Student: The target is a helix-turn-helix DNA binding domain protein, possibly just one domain of it: MATKTETLIQCYGDKAADVLADKTIPASWLAKQLTQAGYPISATVIKDHRRKQANTTPHEEENQ

The starting design is an 86-residue minibinder: SLNNMSILSISVNFVFDVTNLIKMGVRGEGPSLEEIIAMIERKKEEAIDLLIRLAKLRGGDSSEDVRKVREIGESLISLLKRLVLQ

The two are predicted to dock like this:
């Protein structure tokens, strides 16, 4: 079953993936905008998405 | 095509498009703050036009969805100004 962030990426492609992964965009602010647009999602779900991505590439980035 | 778009698709797409424009403004590359605000306003008007056309096609009302897009756009422009101008 796809998560809410995975569903957004499936529907909107790279523009969604880039925004969702970008830690310079506050998760709470983004969740508010998406919820107002009609896609209910919490900051926690976005933060979990960002954390999961960091865990899947532990050696390639060497920490950026 | 318009028939393949939904109200959710239009409004969520607007959020992503404008947020990517905000990222451009914060980075300080390329367009000025005024140019980025104009681009955001253009994206807003495009989204509103699509919402009105979708409602007309379906025999419905676009007023609430248009209001939400306007509110989202104003919030985003306010945030952009605060982040860049301080």
């Amino acid at each position: 079953m796809a998560t809410k962030t995975e569903t957004l990426i499936q529907c909107y492609g790279d523009k969604a993936a880039d925004v969702l992964a970008d830690k310079t965009i506050p998760a709470s602010w983004l969740a508010k905008q998406l919820t107002q647009a009609g896609y209910p999602i919490s900051a926690t779900v976005i933060k979990d998405h960002r954390r999961k991505q960091a865990n899947t590439t532990p050696h390639e980035e060497e920490n950026q | 095509s318009l028939n393949n778009m939904s109200i959710l698709s239009i409004s969520v797409n607007f959020v992503f498009d404008v947020t990517n424009l905000i990222k451009m403004g914060v980075r300080g590359e390329g367009p000025s703050l005024e140019e980025i605000i104009a681009m955001i306003e253009r994206k807003k008007e495009e989204a509103i036009d699509l919402l009105i056309r979708l409602a007309k096609l379906r025999g419905g009302d676009s007023s609430e969805d248009v209001r939400k897009v306007r509110e989202i756009g104003e919030s985003l422009i306010s945030l952009l100004k605060r982040l860049v101008l301080q």

How does it sit?

Tutor: The binder's first helix supplies most of the interface. Its Phe16 nestles among the target's Leu8, Tyr12, Lys15, Ala16, Val19 and Leu34, while its Asp17 and Lys23 form salt bridges with target Lys15 and Asp22, respectively. Its third helix rests against target Trp29, Gln36 and Ala37. All the structures and binding effects we discuss are computed estimates, untested by experiment.

Student: Would I regret ordering the binder substitution N13M?

Tutor: Not really; predicted binding is about the same. Asn13, in the first helix, lies against target Tyr12 and hydrogen-bonds to target Lys15. Methionine keeps only the Tyr12 contact, suggesting that the bond is dispensable here. The start remains our working design.

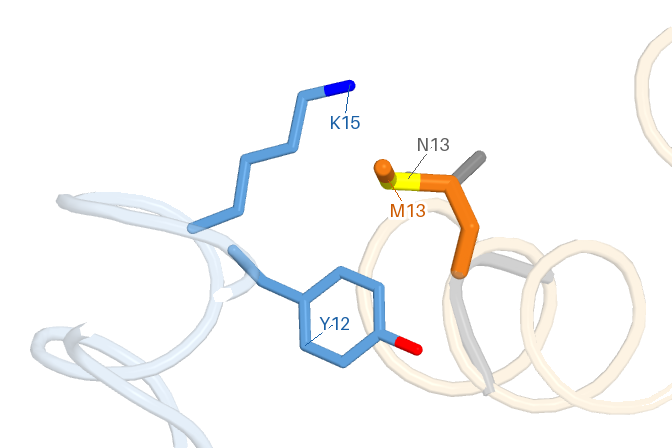
N13M beside target Tyr12 and Lys15, with the old side chain gray, the new one orange and target residues blue. Only one of the repeated predictions is pictured each time, with dashes for its possible hydrogen bonds; the text goes by what most predictions agree on, which may be fewer bonds.

Student: Would L8E strengthen the binder's grip?

Tutor: Yes, it is predicted to. Binder Leu8, in the first helix, touches the target's loop residues Gly38 and Tyr39, whereas glutamate touches only Gly38. The contacts don't explain the gain, though a charged side chain may be comfortable at this edge of the interface. L8E enters the working design.

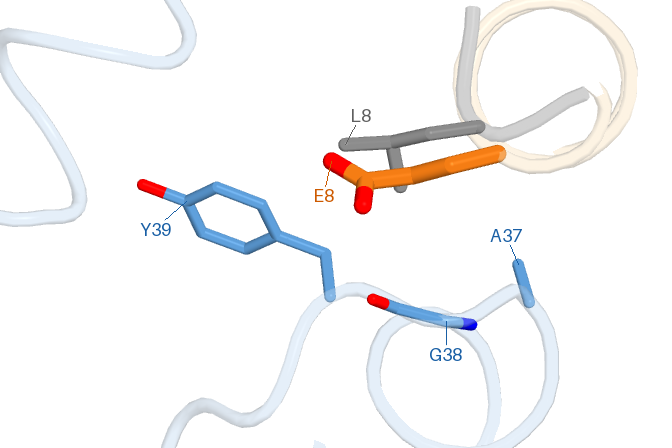
L8E beside target Ala37, Gly38 and Tyr39.

Student: Does F16I/K68E/S75F give the target a stronger partner than the working design?

Tutor: No, a weaker one, by prediction. Ile16 keeps target Tyr12, Lys15 and Ala16 but no longer reaches its Leu8, Val19 or Leu34. On the third helix, Glu68 gains a hydrogen bond to target Gln36, and Phe75 leans on target Gln33, which serine only grazes. Lost hydrophobic packing may outweigh those additions, but the trial doesn't separate them. None is kept.

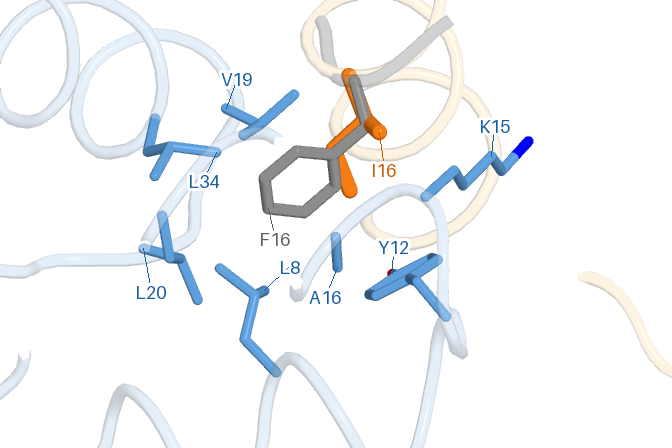
F16I among target Leu8, Tyr12, Lys15, Ala16, Val19 and Leu34.

Student: Is N13Y/K23R likely to reinforce the interaction?

Tutor: Yes, the models favor it. Tyr13 preserves asparagine's contacts and adds packing against target Lys15, although binder Asp17 loses its own packing there. Arg23 keeps the salt bridge to target Asp22 and the contact with Ile25, trading a backbone hydrogen bond to target Asp18 for packing on Asp18 and Val19. Either larger side chain could help by covering more surface, and both carry forward.

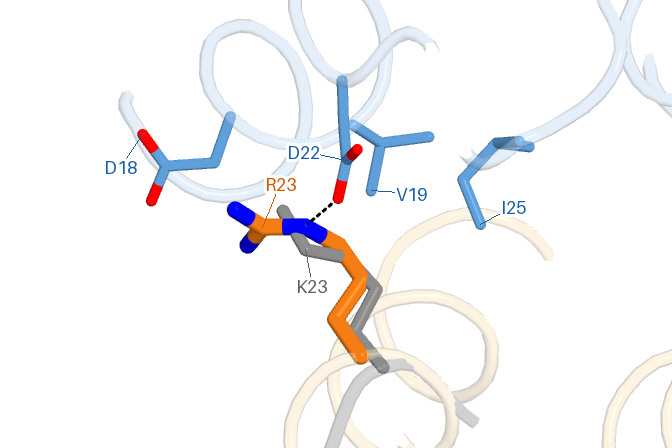
K23R beside target Asp18, Val19, Asp22 and Ile25.

Student: Is E8M/F16Y/T19F something I'd regret ordering?

Tutor: Probably; predicted binding gets far worse. Met8 adds target Tyr39, and Phe19 extends threonine's reach to target Leu30 and Gln33. But Tyr16 loses target Leu8 and Lys15, and binder Tyr13 and Ser75 lose hydrogen bonds to target Lys15 and Trp29. A hydroxyl in a hydrophobic pocket, or a bulky ring nearby, may shift the fit. The working design stands.

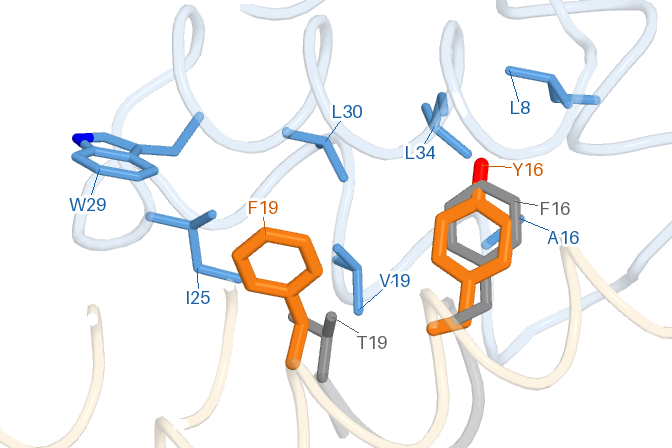
F16Y/T19F among target Leu8, Val19, Ile25, Trp29, Leu30 and Leu34.

Student: Would E8L/F16Q/D17Q tighten the grip?

Tutor: No, the modeled grip is far weaker, so we keep none of them. The binder can't be placed reliably, leaving its new contacts unknown. Chemically, Gln16 puts a polar amide where a hydrophobic ring fits, Gln17 removes the charge paired with target Lys15, and binder Leu8 undoes an earlier gain. Any could contribute.

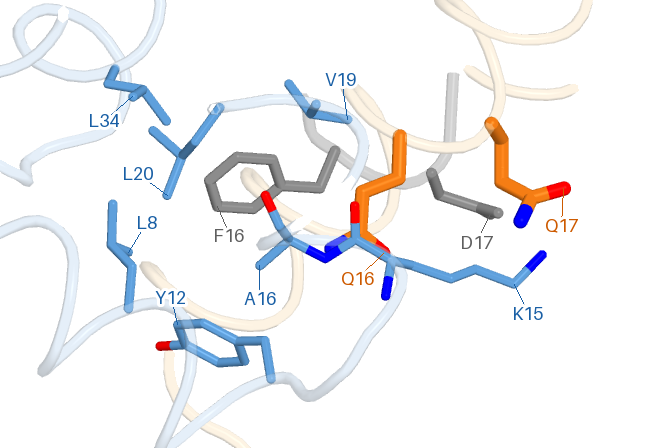
F16Q/D17Q with target Leu8, Tyr12, Lys15, Val19 and Leu34.

Student: Could you check whether S75Y/R82F makes a stronger partner?

Tutor: It makes a weaker one in the predictions. In the working design, Ser75 hydrogen-bonds to target Trp29 and Gln33; tyrosine lies against both but bonds only to Trp29. Arg82 just brushes target Pro26, and Phe82 finds no lasting contact. The first helix also loses some packing, and binder Lys43 approaches the like-charged target Lys15, so the binder may be sitting differently. Neither substitution stays.

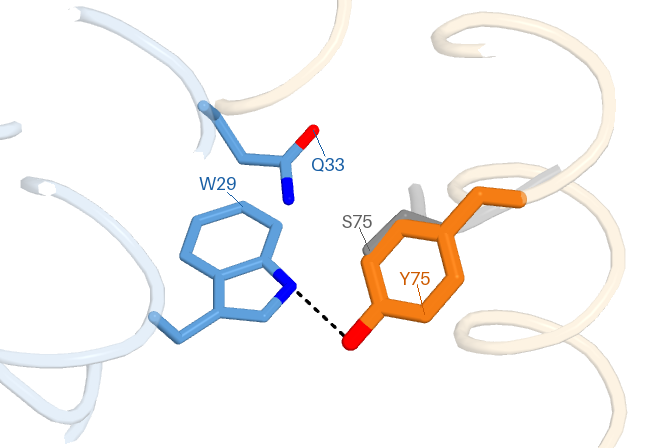
S75Y beside target Trp29 and Gln33.

Student: Is the interaction likely to be reinforced by E8R/Y13S/F16L?

Tutor: No, it is expected to be undermined. Arg8 still touches target Gly38, but little Ser13 gives up tyrosine's packing and its hydrogen bond to target Lys15. Leu16 stays in the pocket without reaching target Leu8 or Leu34. Binder Asp17 regains packing on Lys15, yet shrinking both side chains may leave this patch poorly covered. No single cause is isolated, and the working design stays.

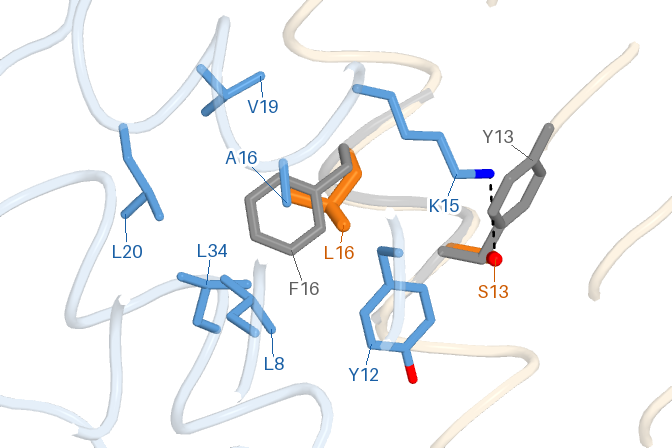
Y13S/F16L among target Leu8, Tyr12, Lys15, Val19 and Leu34.

Student: Would I regret E8R/N20E, binding-wise?

Tutor: Probably; computed binding is far worse. Arg8 keeps the contact with target Gly38. Asn20 hydrogen-bonds to the backbone of target Lys15, whereas Glu20 merely rests against that residue, and binder Tyr13 loses hold of it too. Unlike asparagine, charged glutamate has no side-chain hydrogen to donate, which may unsettle this particular arrangement. The pair is dropped.

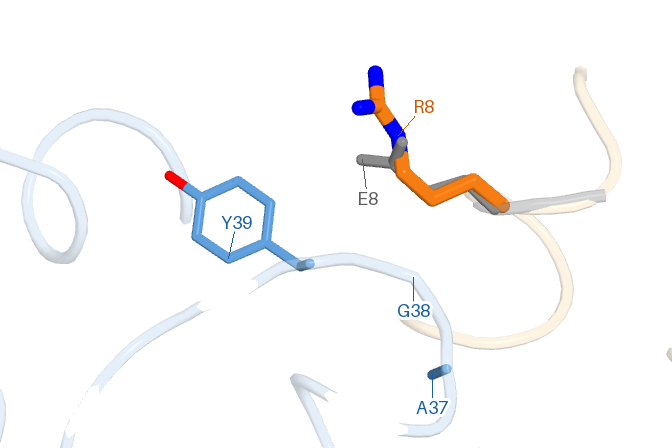
E8R beside target Ala37, Gly38 and Tyr39.

Student: Would S75G strengthen the hold on the target?

Tutor: No, it weakens the predicted hold. Glycine loses serine's hydrogen bonds to target Trp29 and Gln33, and its flexibility may also destabilize the third helix. Binder Ser9 gains packing on target Tyr12, apparently too little to compensate. Ser75 stays.

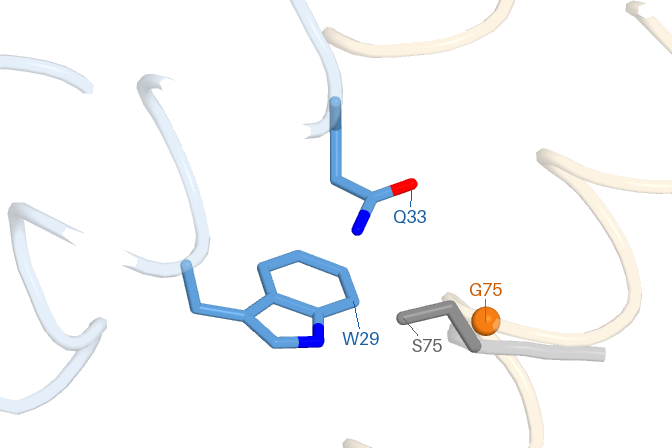
S75G beside target Trp29 and Gln33.

Student: Does S9A give the target a stronger partner?

Tutor: No, an equivalent one, as modeled. Serine and alanine both only skim target Tyr12 from the first helix, so the hydroxyl probably contributes little. We keep Ser9.

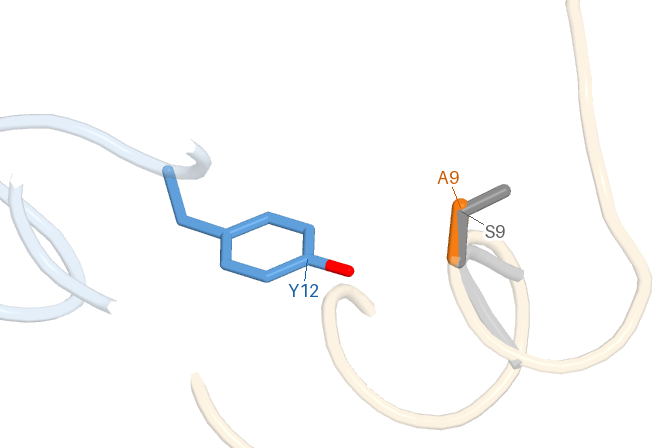
S9A beside target Tyr12.

Student: Is Y13N/F16L/L76A likely to reinforce binding?

Tutor: Yes, it is predicted to. Asn13 keeps target Tyr12 and the hydrogen bond to Lys15, though not the packing on Lys15. Leu16 again misses target Leu8 and Leu34. Ala76, like leucine, touches target Trp29, and now binder Thr19 and Ile22 reach that ring too, with Ile22 also meeting target Ile25. Binder Ser75 loses its bond to target Gln33. The smaller side chains may let the first helix settle closer to Trp29, but no substitution earns the credit alone. All three join the working design.

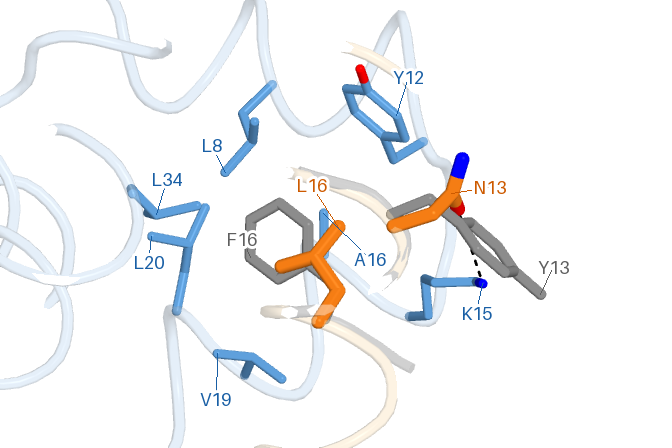
Y13N/F16L among target Leu8, Tyr12, Lys15, Ala16, Val19 and Leu34.

Student: On this working design, would I regret ordering E8R/N20E?

Tutor: Not really; expected binding is essentially unchanged. Arg8 retains target Gly38, while Glu20 loses the backbone bond to target Lys15 and only grazes Val19. The earlier penalty is absent, perhaps because there is no binder Tyr13 to dislodge, so the same substitutions can fare differently in different surroundings. They aren't adopted.

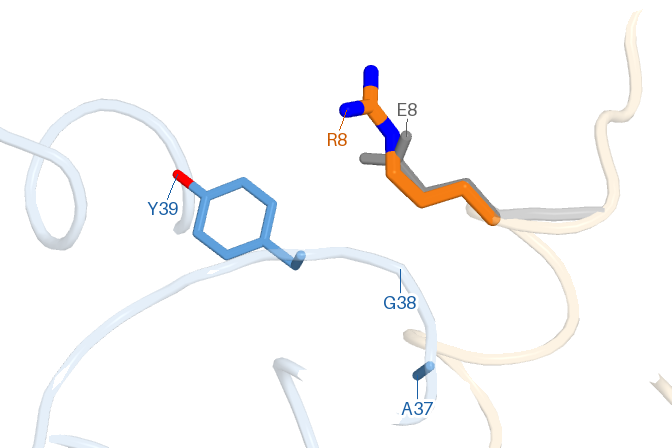
E8R near target Ala37, Gly38 and Tyr39.

Student: Would N20M/E71L strengthen the grip?

Tutor: No, predicted binding stays roughly where it is. Met20 exchanges the backbone hydrogen bond for packing on target Lys15 and Val19, while binder Arg23 loses Val19. On the third helix, Leu71 forfeits glutamate's hydrogen bond to target Gln36, but Ser75 recovers its bond to target Gln33. Gains and losses may cancel, and the working design stands.

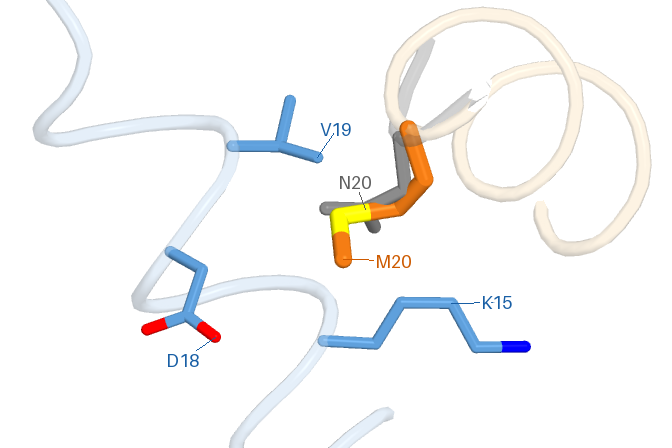
N20M beside target Lys15, Asp18 and Val19.

Student: Could you check whether N13M/T19F offers the target a stronger partner?

Tutor: The prediction is a weaker one. Met13 touches target Tyr12 and Lys15 without asparagine's hydrogen bond. Phe19 gains target Leu30 and Gln33 but loses Trp29, while binder Leu16 loses target Lys15 and Val19, and binder Ile22 loses target Ile25. Since N13M alone is neutral in the starting design, crowding by the ring seems the likelier cause, though the background differs. Neither is kept.

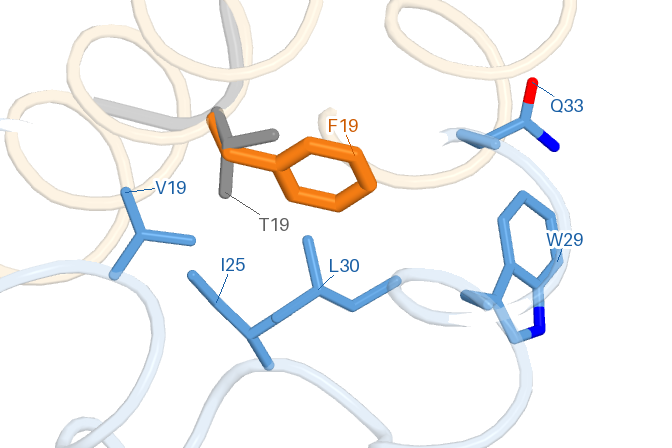
T19F among target Val19, Ile25, Trp29, Leu30 and Gln33.

Student: Is the interaction likely to be reinforced by E71S/I72T?

Tutor: No, the models leave it about as is. Ser71 loses the hydrogen bond to target Gln36, and Thr72 swaps packing there for a hydrogen bond to target Gln33. Binder Lys68 also leaves Gln36, while binder Val12 gains target Ala37. The Gln36 contacts thus look replaceable, but the pair isn't carried forward.

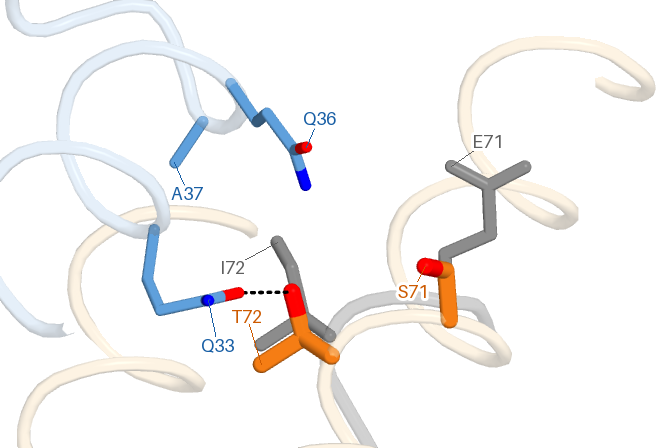
E71S/I72T beside target Gln33, Gln36 and Ala37.

Student: Which design comes out best overall?

Tutor: The one carrying L8E/F16L/K23R/L76A. It is predicted to bind far better than the start, with a confidently modeled interface. Its sequence is: SLNNMSIESISVNFVLDVTNLIRMGVRGEGPSLEEIIAMIERKKEEAIDLLIRLAKLRGGDSSEDVRKVREIGESAISLLKRLVLQ

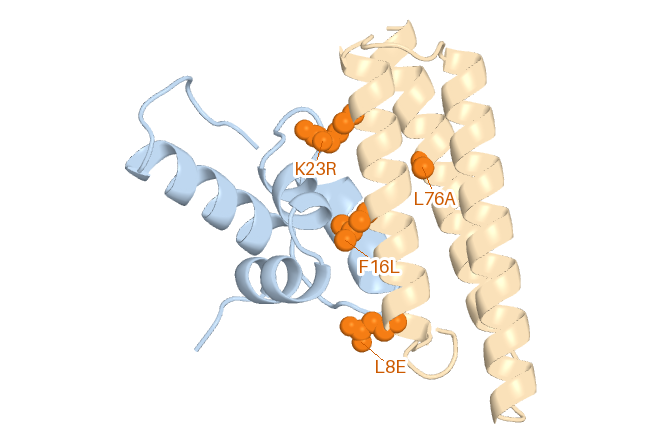
The whole final complex, with the target pale blue, the binder pale orange and side chains that differ from the start as orange spheres.

Student: So what does this target want from a binder?

Tutor: The predictions favor a first helix with a hydrophobic center: Val12 on target Tyr12, Val15 on target Gln33 and Leu34, and phenylalanine or, in the best combination, leucine at position 16. Binder Thr19 and Ile22 cover target Ile25 and Trp29. Polar residues flank that center, with binder Asn13, Asp17 and Asn20 engaging target Lys15, binder Arg23 and Arg27 pairing with target Asp22, and glutamate preferred over leucine at binder position 8.

On the third helix, they favor a small hydrogen-bonding Ser75, with Ala76 and Leu79 against target Trp29. Binder positions 9, 71 and 72 appear tolerant, while 13 and 20 seem to depend on their neighbors. The predictions argue against glycine at 75 and, from combined substitutions only, against aromatic rings at 19 or 75 and isoleucine, tyrosine or glutamine at 16.